# A nanobody interface on a Pseudomonas TerD family protein

The starting design is a 119-residue nanobody (VHH) that rests all three of its CDR loops on a largely acidic face of a TerD family protein from Pseudomonas. All structures and changes in binding described here come from computation, not experiment.

Target sequence: MNNVVATSITLAKREKLSLKKARPSLTEVSVAITWHVSDKKGPSVDVDLSALMLDENNRILTEQDFIYYGQHASPEGSVLYLGDNQTGSKEGDEGVSEAIKVTLNNVPERVKRILFVVTIDEAVKRRQTFEKAKNAVAQLFDKSNDQEIARWPLKDDYKEDSAMLMCDLHRNGNGWDYEPIGQGYQGDLEGICKDHGLVFG

Starting design: QVQLQESGGGLVQSGGSLRLSCAASRNILDFRDTGWYRQAPGNQRELVASIFRMGLLNYVDSVKGRFTISRDIAENTVYLQMNSLNPEDTAVYYCKGYRKRDNVPYDYWGKGTQVTVSS

Predicted complex (target, then binder):
């Protein structure tokens, strides 16, 4: 019997990873971002990770398909906001992380894409950008054992940006692909939500 | 100093209604969320309903369809309309504001208002 030792892979921007091919028995993943603050003195940045559960038209169907610090779980429980420090980061320059768990087989069929976005809370009011979030890395974990499946170091300069479409999970056949996106811009979470059909009110 | 002041509690018959108010001493949009928690004797404090800065609402399952959270931003006030009350709703109800700034969480609690539902 051949035992395959799973190892983490470093992805490039827009490089798809077939989860079904890479980890056929994978059931639960954690999608995370980890970064380091640039300076301990003065105001730091309040970075949030959110998930938008999108249909075939790249739109949210209901307010409940938006997962973030204010709504921790999808109605069926397949997408869960885990929040802070969900990685096994070590001492030295202490990293800060945010994570969301996805139970792949429980995601409703109407959801074709789960878009993960990173935003800075009150960025315009506080004049903050990702300049304060150094060495950012997007990570994907097997949540059953907390082993890293893939990582994508954010190589592009986001020092002028306050929001980012980080990565997605999207259906491919009977499985899911993980894809780094890394599209930064000056904006906020409300704007991203409106762009995907979520109107607050 | 941030202050939250609840009002509107009291004694009500089963099947009745009450409206709780929470007046904040600052702009309620400074909080990431505001909401209501309750604590019955011998129990842990539990979330009842919350309203987030962007306007999304969250309710615990046991109150869905009976309770409505709302707010008046101009008056810096959050409301909880409680209908179809039953004795299981008896508790001290607390207003809470949550703010996270510079990676430090800040919870602001009111003193609570008693709600008692008689059979």
């Amino acid at each position: 019997m051949n035992n395959v030792v799973a190892t983490s892979i470093t992805l490039a921007k827009r490089e798809k990873l077939s989860l079904k091919k890479a980890r056929p028995s994978l059931t639960e993943v954690s999608v995370a971002i980890t970064w380091h603050v640039s300076d301990k003195k003065g105001p730091s940045v309040d970075v949030d990770l959110s998930a938008l559960m999108l249909d075939e038209n790249n739109r949210i169907l209901t307010e409940q398909d938006f997962i973030y610090y204010g709504q921790h779980a999808s109605p069926e429980g397949s997408v869960l906001y885990l929040g802070d420090n969900q990685t096994g980061s070590k001492e030295g320059d202490e990293g800060v992380s945010e994570a969301i768990k996805v139970t792949l087989n429980n995601v409703p069929e109407r959801v074709k894409r789960i878009l993960f976005v990173v935003t800075i809370d009150e960025a315009v009011k506080r004049r903050q950008t990702f300049e304060k979030a150094k060495n950012a890395v997007a990570q994907l974990f097997d949540k059953s054992n907390d082993q890293e499946i893939a990582r994508w170091p954010l190589k592009d300069d986001y020092k002028e940006d306050s929001a980012m479409l980080m990565c997605d999970l999207h259906r491919n056949g009977n499985g899911w692909d993980y894809e780094p996106i890394g599209q930064g811009y000056q904006g906020d979470l409300e704007g991203i939500c409106k762009d995907h059909g979520l109107v607050f009110g | 100093q941030v202050q939250l002041q609840e009002s509107g509690g009291g004694l009500v018959q089963s099947g009745g209604s009450l409206r709780l108010s929470c007046a904040a001493s600052r702009n309620i949009l400074d909080f990431r969320d505001t909401g209501w928690y309750r604590q019955a004797p011998g129990n842990q404090r539990e979330l009842v309903a919350s309203i987030f800065r962007m306007g999304l609402l969250n309710y615990v399952d046991s109150v869905k369809g009976r309770f409505t959270i709302s707010r008046d931003i101009a008056e810096n006030t959050v409301y909880l309309q409680m209908n179809s009350l039953n004795p299981e709703d008896t508790a001290v109800y607390y207003c809470k504001g949550y703010r996270k700034r510079d990676n430090v969480p800040y919870d602001y609690w009111g003193k609570g208002t008693q709600v008692t539902v008689s059979s």

Residues are numbered sequentially along each chain, not by an antibody convention. In CDR1, D30 pairs with the target's K125, and R32 with its D48 and D121. In CDR2, R53 pairs with the target's D121 and E122, while M54 and L56 cover an aromatic patch formed by its F66, Y68 and F200. CDR3 runs along the target loop from P43 to D46, with K100 reaching the target's E98. Each mutant is made from, and compared with, the best design so far, called the incumbent.

## The CDR3 flank and the aromatic patch

The first substitution, P105->R, replaces a CDR3 proline that has no steady contact with the target. Predicted binding is stronger, and this mutant becomes the incumbent. R105 forms a salt bridge with the target's D84, while the binder's F52 gains packing on Y68 and its R101 pairs with E122. The long cationic side chain probably helps by reaching an acid that proline cannot.

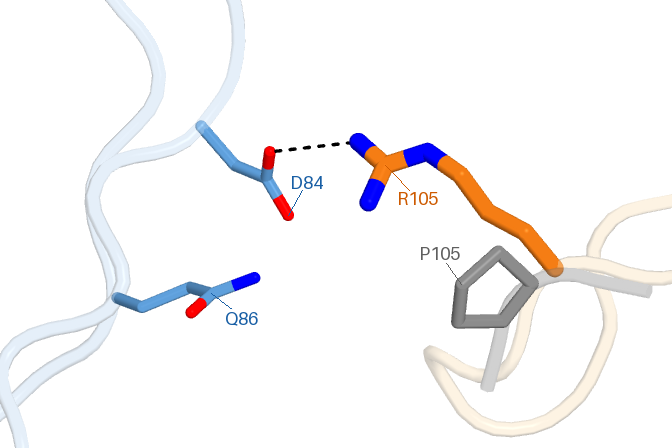
P105->R beside the target's D84 and Q86, with the old side chain gray, the new one orange and target residues blue. The close-ups each come from a single predicted structure, whose polar contacts are dashed; a bond that most other predictions lack is treated as absent in the text.

L56->E alters the CDR2 leucine that lies against the target's E63, F66, Y68 and F200. Predicted affinity is far lower, and leucine stays. The mutant has no reliable placement on the target. A carboxylate would plausibly be costly to bury among aromatic rings, especially beside the acidic E63.

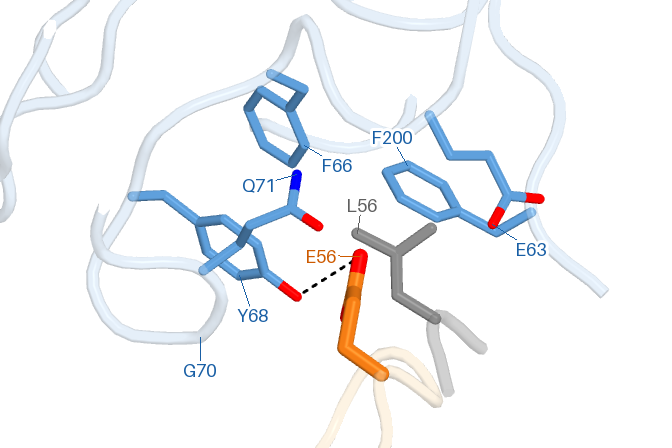
L56->E with the target's E63, F66, Y68 and F200.

## The CDR3 tip and the acids facing CDR1

D102->M and N103->D are made together. The binder's D102 touches the target's P43, pairs with R126 and hydrogen-bonds through its backbone to D46, despite their like charges; N103 hydrogen-bonds to S44 and, through its backbone, to D46. The modelled interaction gets much weaker, so neither substitution is kept. No dependable pose emerges. Losing the R126 pairing and placing a new acid near D46 could each matter, but this mutant cannot separate them.

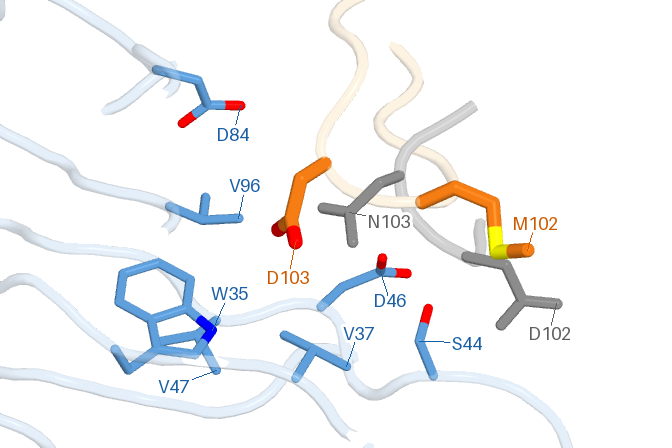
D102->M and N103->D near the target's S44, D46, V47 and V96.

In CDR1, R32->Q replaces the arginine that forms salt bridges with the target's D48 and D121 and packs against Y69 and D121. Computed binding goes down sharply, and the incumbent stands. The complex can no longer be modelled with confidence. Glutamine can donate hydrogen bonds, but it lacks the charge and reach that probably let arginine span these acids.

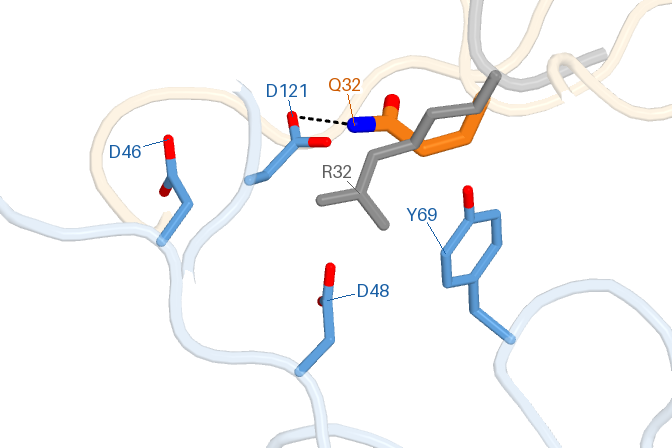
R32->Q among the target's D46, D48, Y69 and D121.

R32->N puts a shorter amide in place of the same arginine, between the target's D48, D121 and Y69. Predicted affinity again decreases steeply, and R32 is retained. The pose is likewise uncertain. Together, the amides suggest that neutral polarity is insufficient here, although they do not distinguish the need for charge from the need for length.

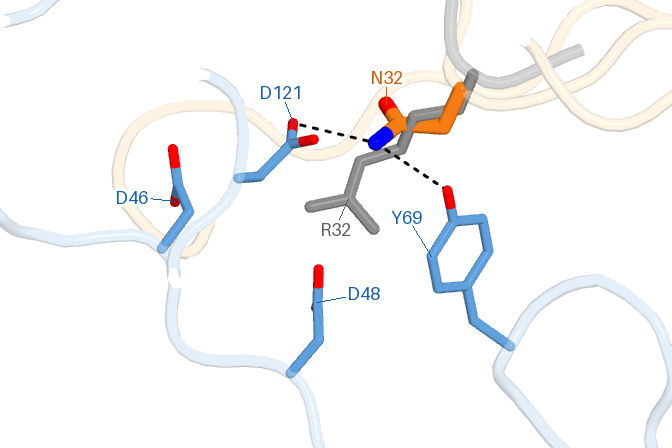
R32->N with the target's D46, D48, Y69 and D121.

R101->Y changes a CDR3 arginine that pairs with the target's E122 and rests against the like-charged R126. Predicted binding is weaker, so the substitution is dropped. The tyrosine packs on the target's P43 and R126, but the E122 pairing is gone, as is the bridge from the binder's D102 to R126. The binder's R99 also moves near R126, so repulsion may simply be relocated. The ring's packing apparently does not repay these changes.

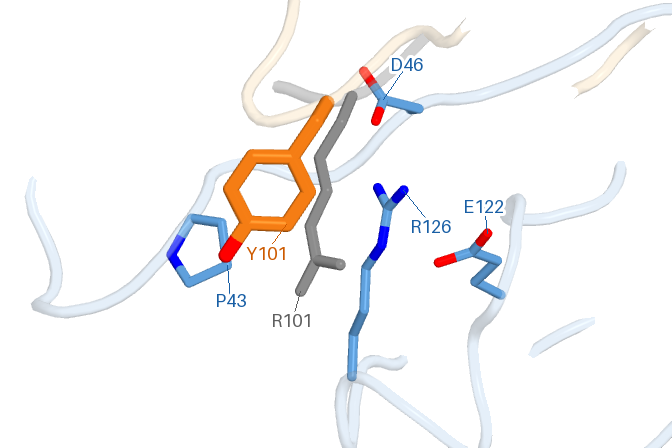
R101->Y beside the target's P43, D46, E122 and R126.

D102->W replaces only the aspartate that sits by the target's P43 and D46 and pairs with R126. Predicted affinity is much lower, and the incumbent is unchanged. With no trustworthy pose, the cause can only be inferred: an indole gives up the salt bridge and may crowd the close approach of the two loops.

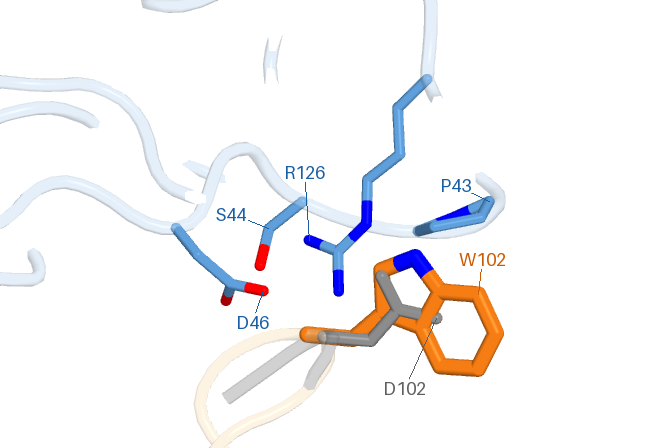
D102->W near the target's P43, S44, D46 and R126.

## CDR2 and the CDR3 tip at opposite sides of the site

M54->K changes the CDR2 methionine that contacts the target's F66, Y68, L189, E190 and F200. Computed binding is about the same, and methionine remains for now. The pose shifts, with K54 forming a salt bridge to the target's D188 and a backbone hydrogen bond to E190, but leaving the aromatic rings. The binder's Y37, S50 and F52 gain contacts with G70, Y68 and F66 respectively, while its D30 loses K125, F52 loses G70 and L56 loses E63. Gains and losses appear to cancel.

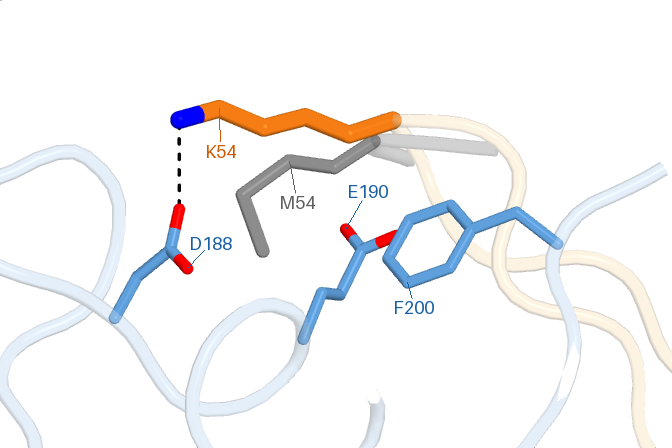
M54->K with the target's D188, E190 and F200, the old binder laid onto the new pose.

Back in CDR3, D102->Y places a phenol where the aspartate meets the target's P43, D46 and R126. The modelled interaction gets weaker, and D102 stays. The loss is smaller than with tryptophan, though the pose is again unresolved. Every replacement tried here is larger and uncharged, so small size, negative charge or both may be what suits the position.

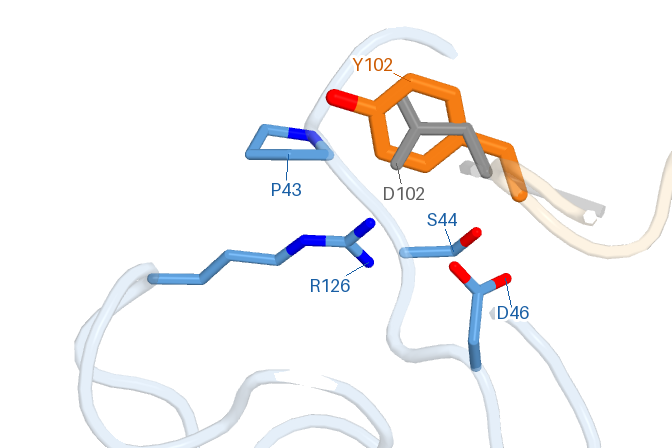
D102->Y near the target's P43, S44, D46 and R126.

M54->R returns to the methionine lying on the target's aromatic patch, L189 and E190. Predicted affinity increases greatly, making this mutant, which also carries R105, the incumbent. The pose shifts, and the same contacts with K125, G70 and E63 are lost as with lysine. R54 also pairs with the target's D188 and hydrogen-bonds through its backbone to E190, but unlike lysine it keeps packing on F200. The binder's F52 gains F66 and E190, and the G55 backbone bonds to E190. Charge alone seems insufficient; arginine's longer side chain and flat guanidinium probably serve the acid and the ring together.

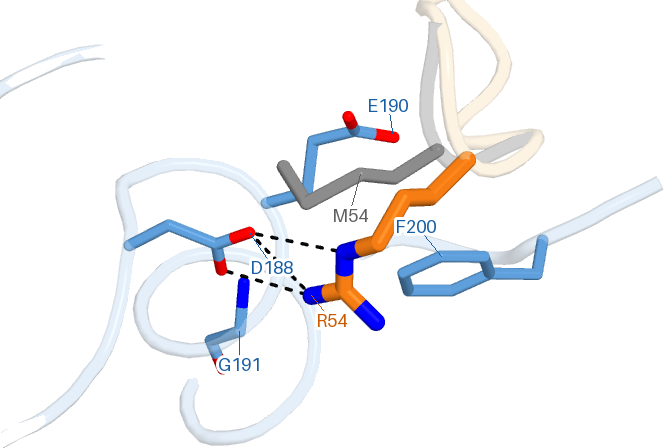
M54->R with the target's D188, E190 and F200, the old binder laid onto the new pose.

The next mutant combines R54->K with R101->M. In the incumbent, R54 engages the target's D188, E190 and F200, while R101 pairs with E122 and lies against R126. Computed binding goes down a long way, and both arginines are kept. K54 holds D188 and E190 but not F200. M101 only grazes the target's D46, and the binder's D102 loses a hydrogen bond to the S44 backbone. The earlier single substitutions favor arginine over lysine at 54 and over tyrosine at 101, so both changes may contribute.

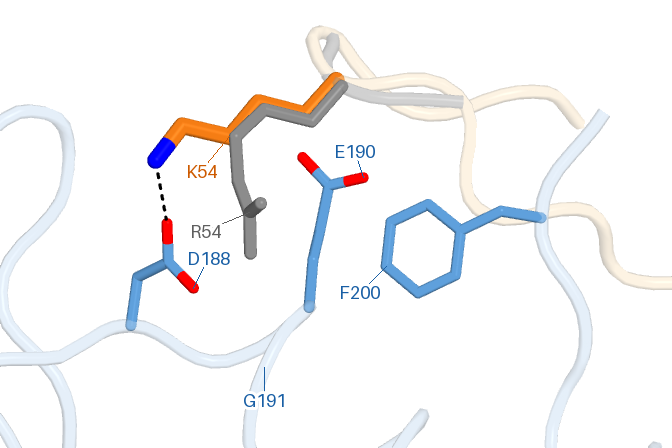
R54->K beside the target's D188, E190 and F200.

## The residues flanking the loop tips

L57->I is paired with R105->F. The binder's L57 makes a main-chain hydrogen bond with the target's V199 and packs on F200 and G201; R105 now pairs with D84 and E98 and hydrogen-bonds to Y81. Predicted binding is far weaker, and neither substitution goes forward. I57 retains only G201, F105 merely rests on D84, and the binder's R54 and V60 lose the target's F200 and Q64. Branching near the backbone may disturb the V199 pairing, and phenylalanine cannot form salt bridges, but their shares of the loss are unknown.

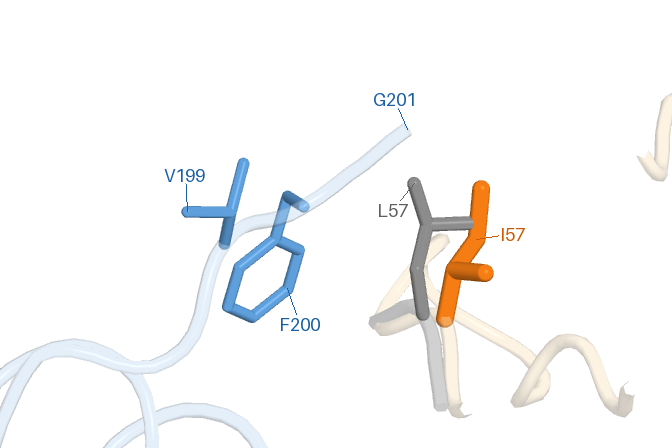
L57->I against the target's V199, F200 and G201.

Y98->T shortens a CDR3 residue that packs on the target's Y69. Predicted affinity decreases markedly, so tyrosine remains. Threonine still touches Y69, and the binder's K100 and N103 gain contacts with D46 and V45. However, its R54 loses F200, its K64 loses packing on E63 and its R101 loses E122. The local contacts do not explain so large an effect; the ring may help brace the binder's orientation.

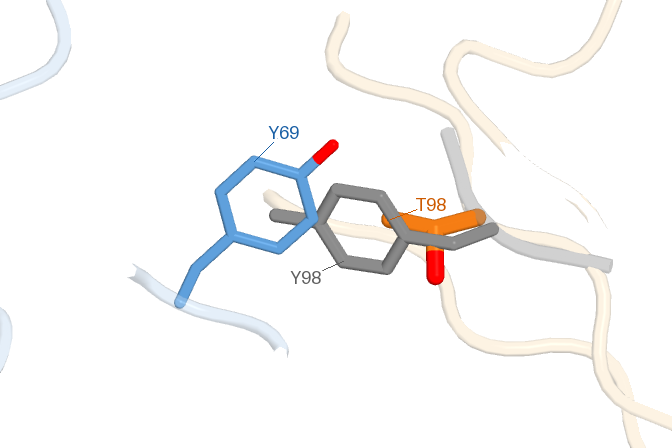
Y98->T beside the target's Y69.

D33->M is combined with R105->P, which restores the original proline. The binder's D33 only brushes the target's Y68 and Y69, whereas R105 engages Y81, D84 and E98. The modelled interaction gets stronger, and the mutant becomes the incumbent with both substitutions. M33 packs on Y69, while P105 scarcely reaches D84. The binder's R32 adds a salt bridge to D46, though it nears R126; F52 gains Y69; and R101 leaves E122 and R126. Exchanging an acid for a nonpolar side chain beside Y69 plausibly helps, but neither substitution is tested alone in this background.

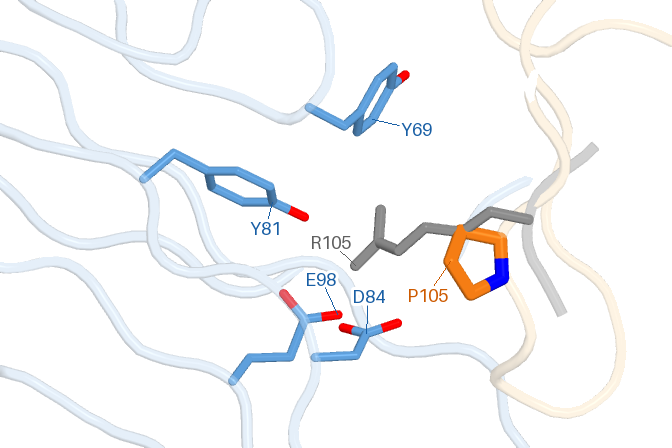
R105->P with the target's Y69, Y81, D84 and E98.

R54->H and N103->F alter both sides of the site. R54 holds the target's D188, E190 and F200, while N103 hydrogen-bonds with V45 and D46 and packs on V96. Predicted affinity is far lower, and the incumbent is retained. No convincing pose is found. Histidine is shorter than arginine and mostly neutral, and phenylalanine has no side-chain hydrogen-bond donor, so either could be responsible.

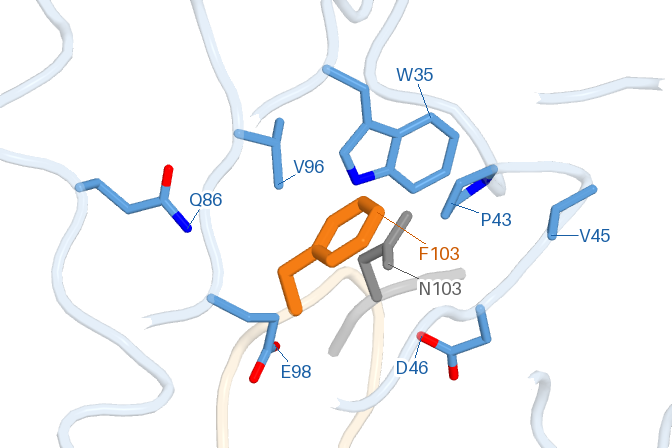
N103->F near the target's W35, V45, D46 and V96.

## What the target asks of a binder

The best design differs from the start by D33->M and M54->R. Its predicted binding is far stronger, and its interface is modelled with confidence.

Final design: QVQLQESGGGLVQSGGSLRLSCAASRNILDFRMTGWYRQAPGNQRELVASIFRRGLLNYVDSVKGRFTISRDIAENTVYLQMNSLNPEDTAVYYCKGYRKRDNVPYDYWGKGTQVTVSS

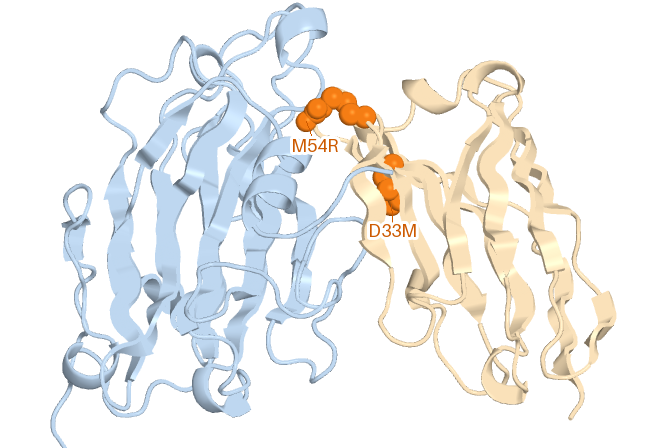
The whole final complex, with the target pale blue, the binder pale orange and the side chains that differ from the start as orange spheres.

The predictions favor long cationic side chains directed at the target's acids. The binder's R32 meets D46, D48 and D121, and its R54 pairs with D188 while packing on F200. R53 (to D121 and E122) and K100 (to D48, D84 and E98) follow this pattern but are never varied. Arginine at 105 helps in the starting pose, yet the best design does without it.

The target's aromatic residues appear to want nonpolar partners: the binder's L56 on F200 and its neighbors, F52 on F66, Y68 and Y69, and Y98 and, less certainly, M33 on Y69. Along the target's main chain, the predictions favor keeping the binder's L57 against V199 and the small, polar D102 and N103 against S44 to D46, although 57 and 103 are changed only in combination.

The substitutions to avoid, on these predictions, are neutral amides at binder position 32, an acid at 56, a small residue such as threonine at 98, tyrosine at 101 and bulky aromatics at 102. At 54, lysine does not reproduce the predicted benefit of arginine.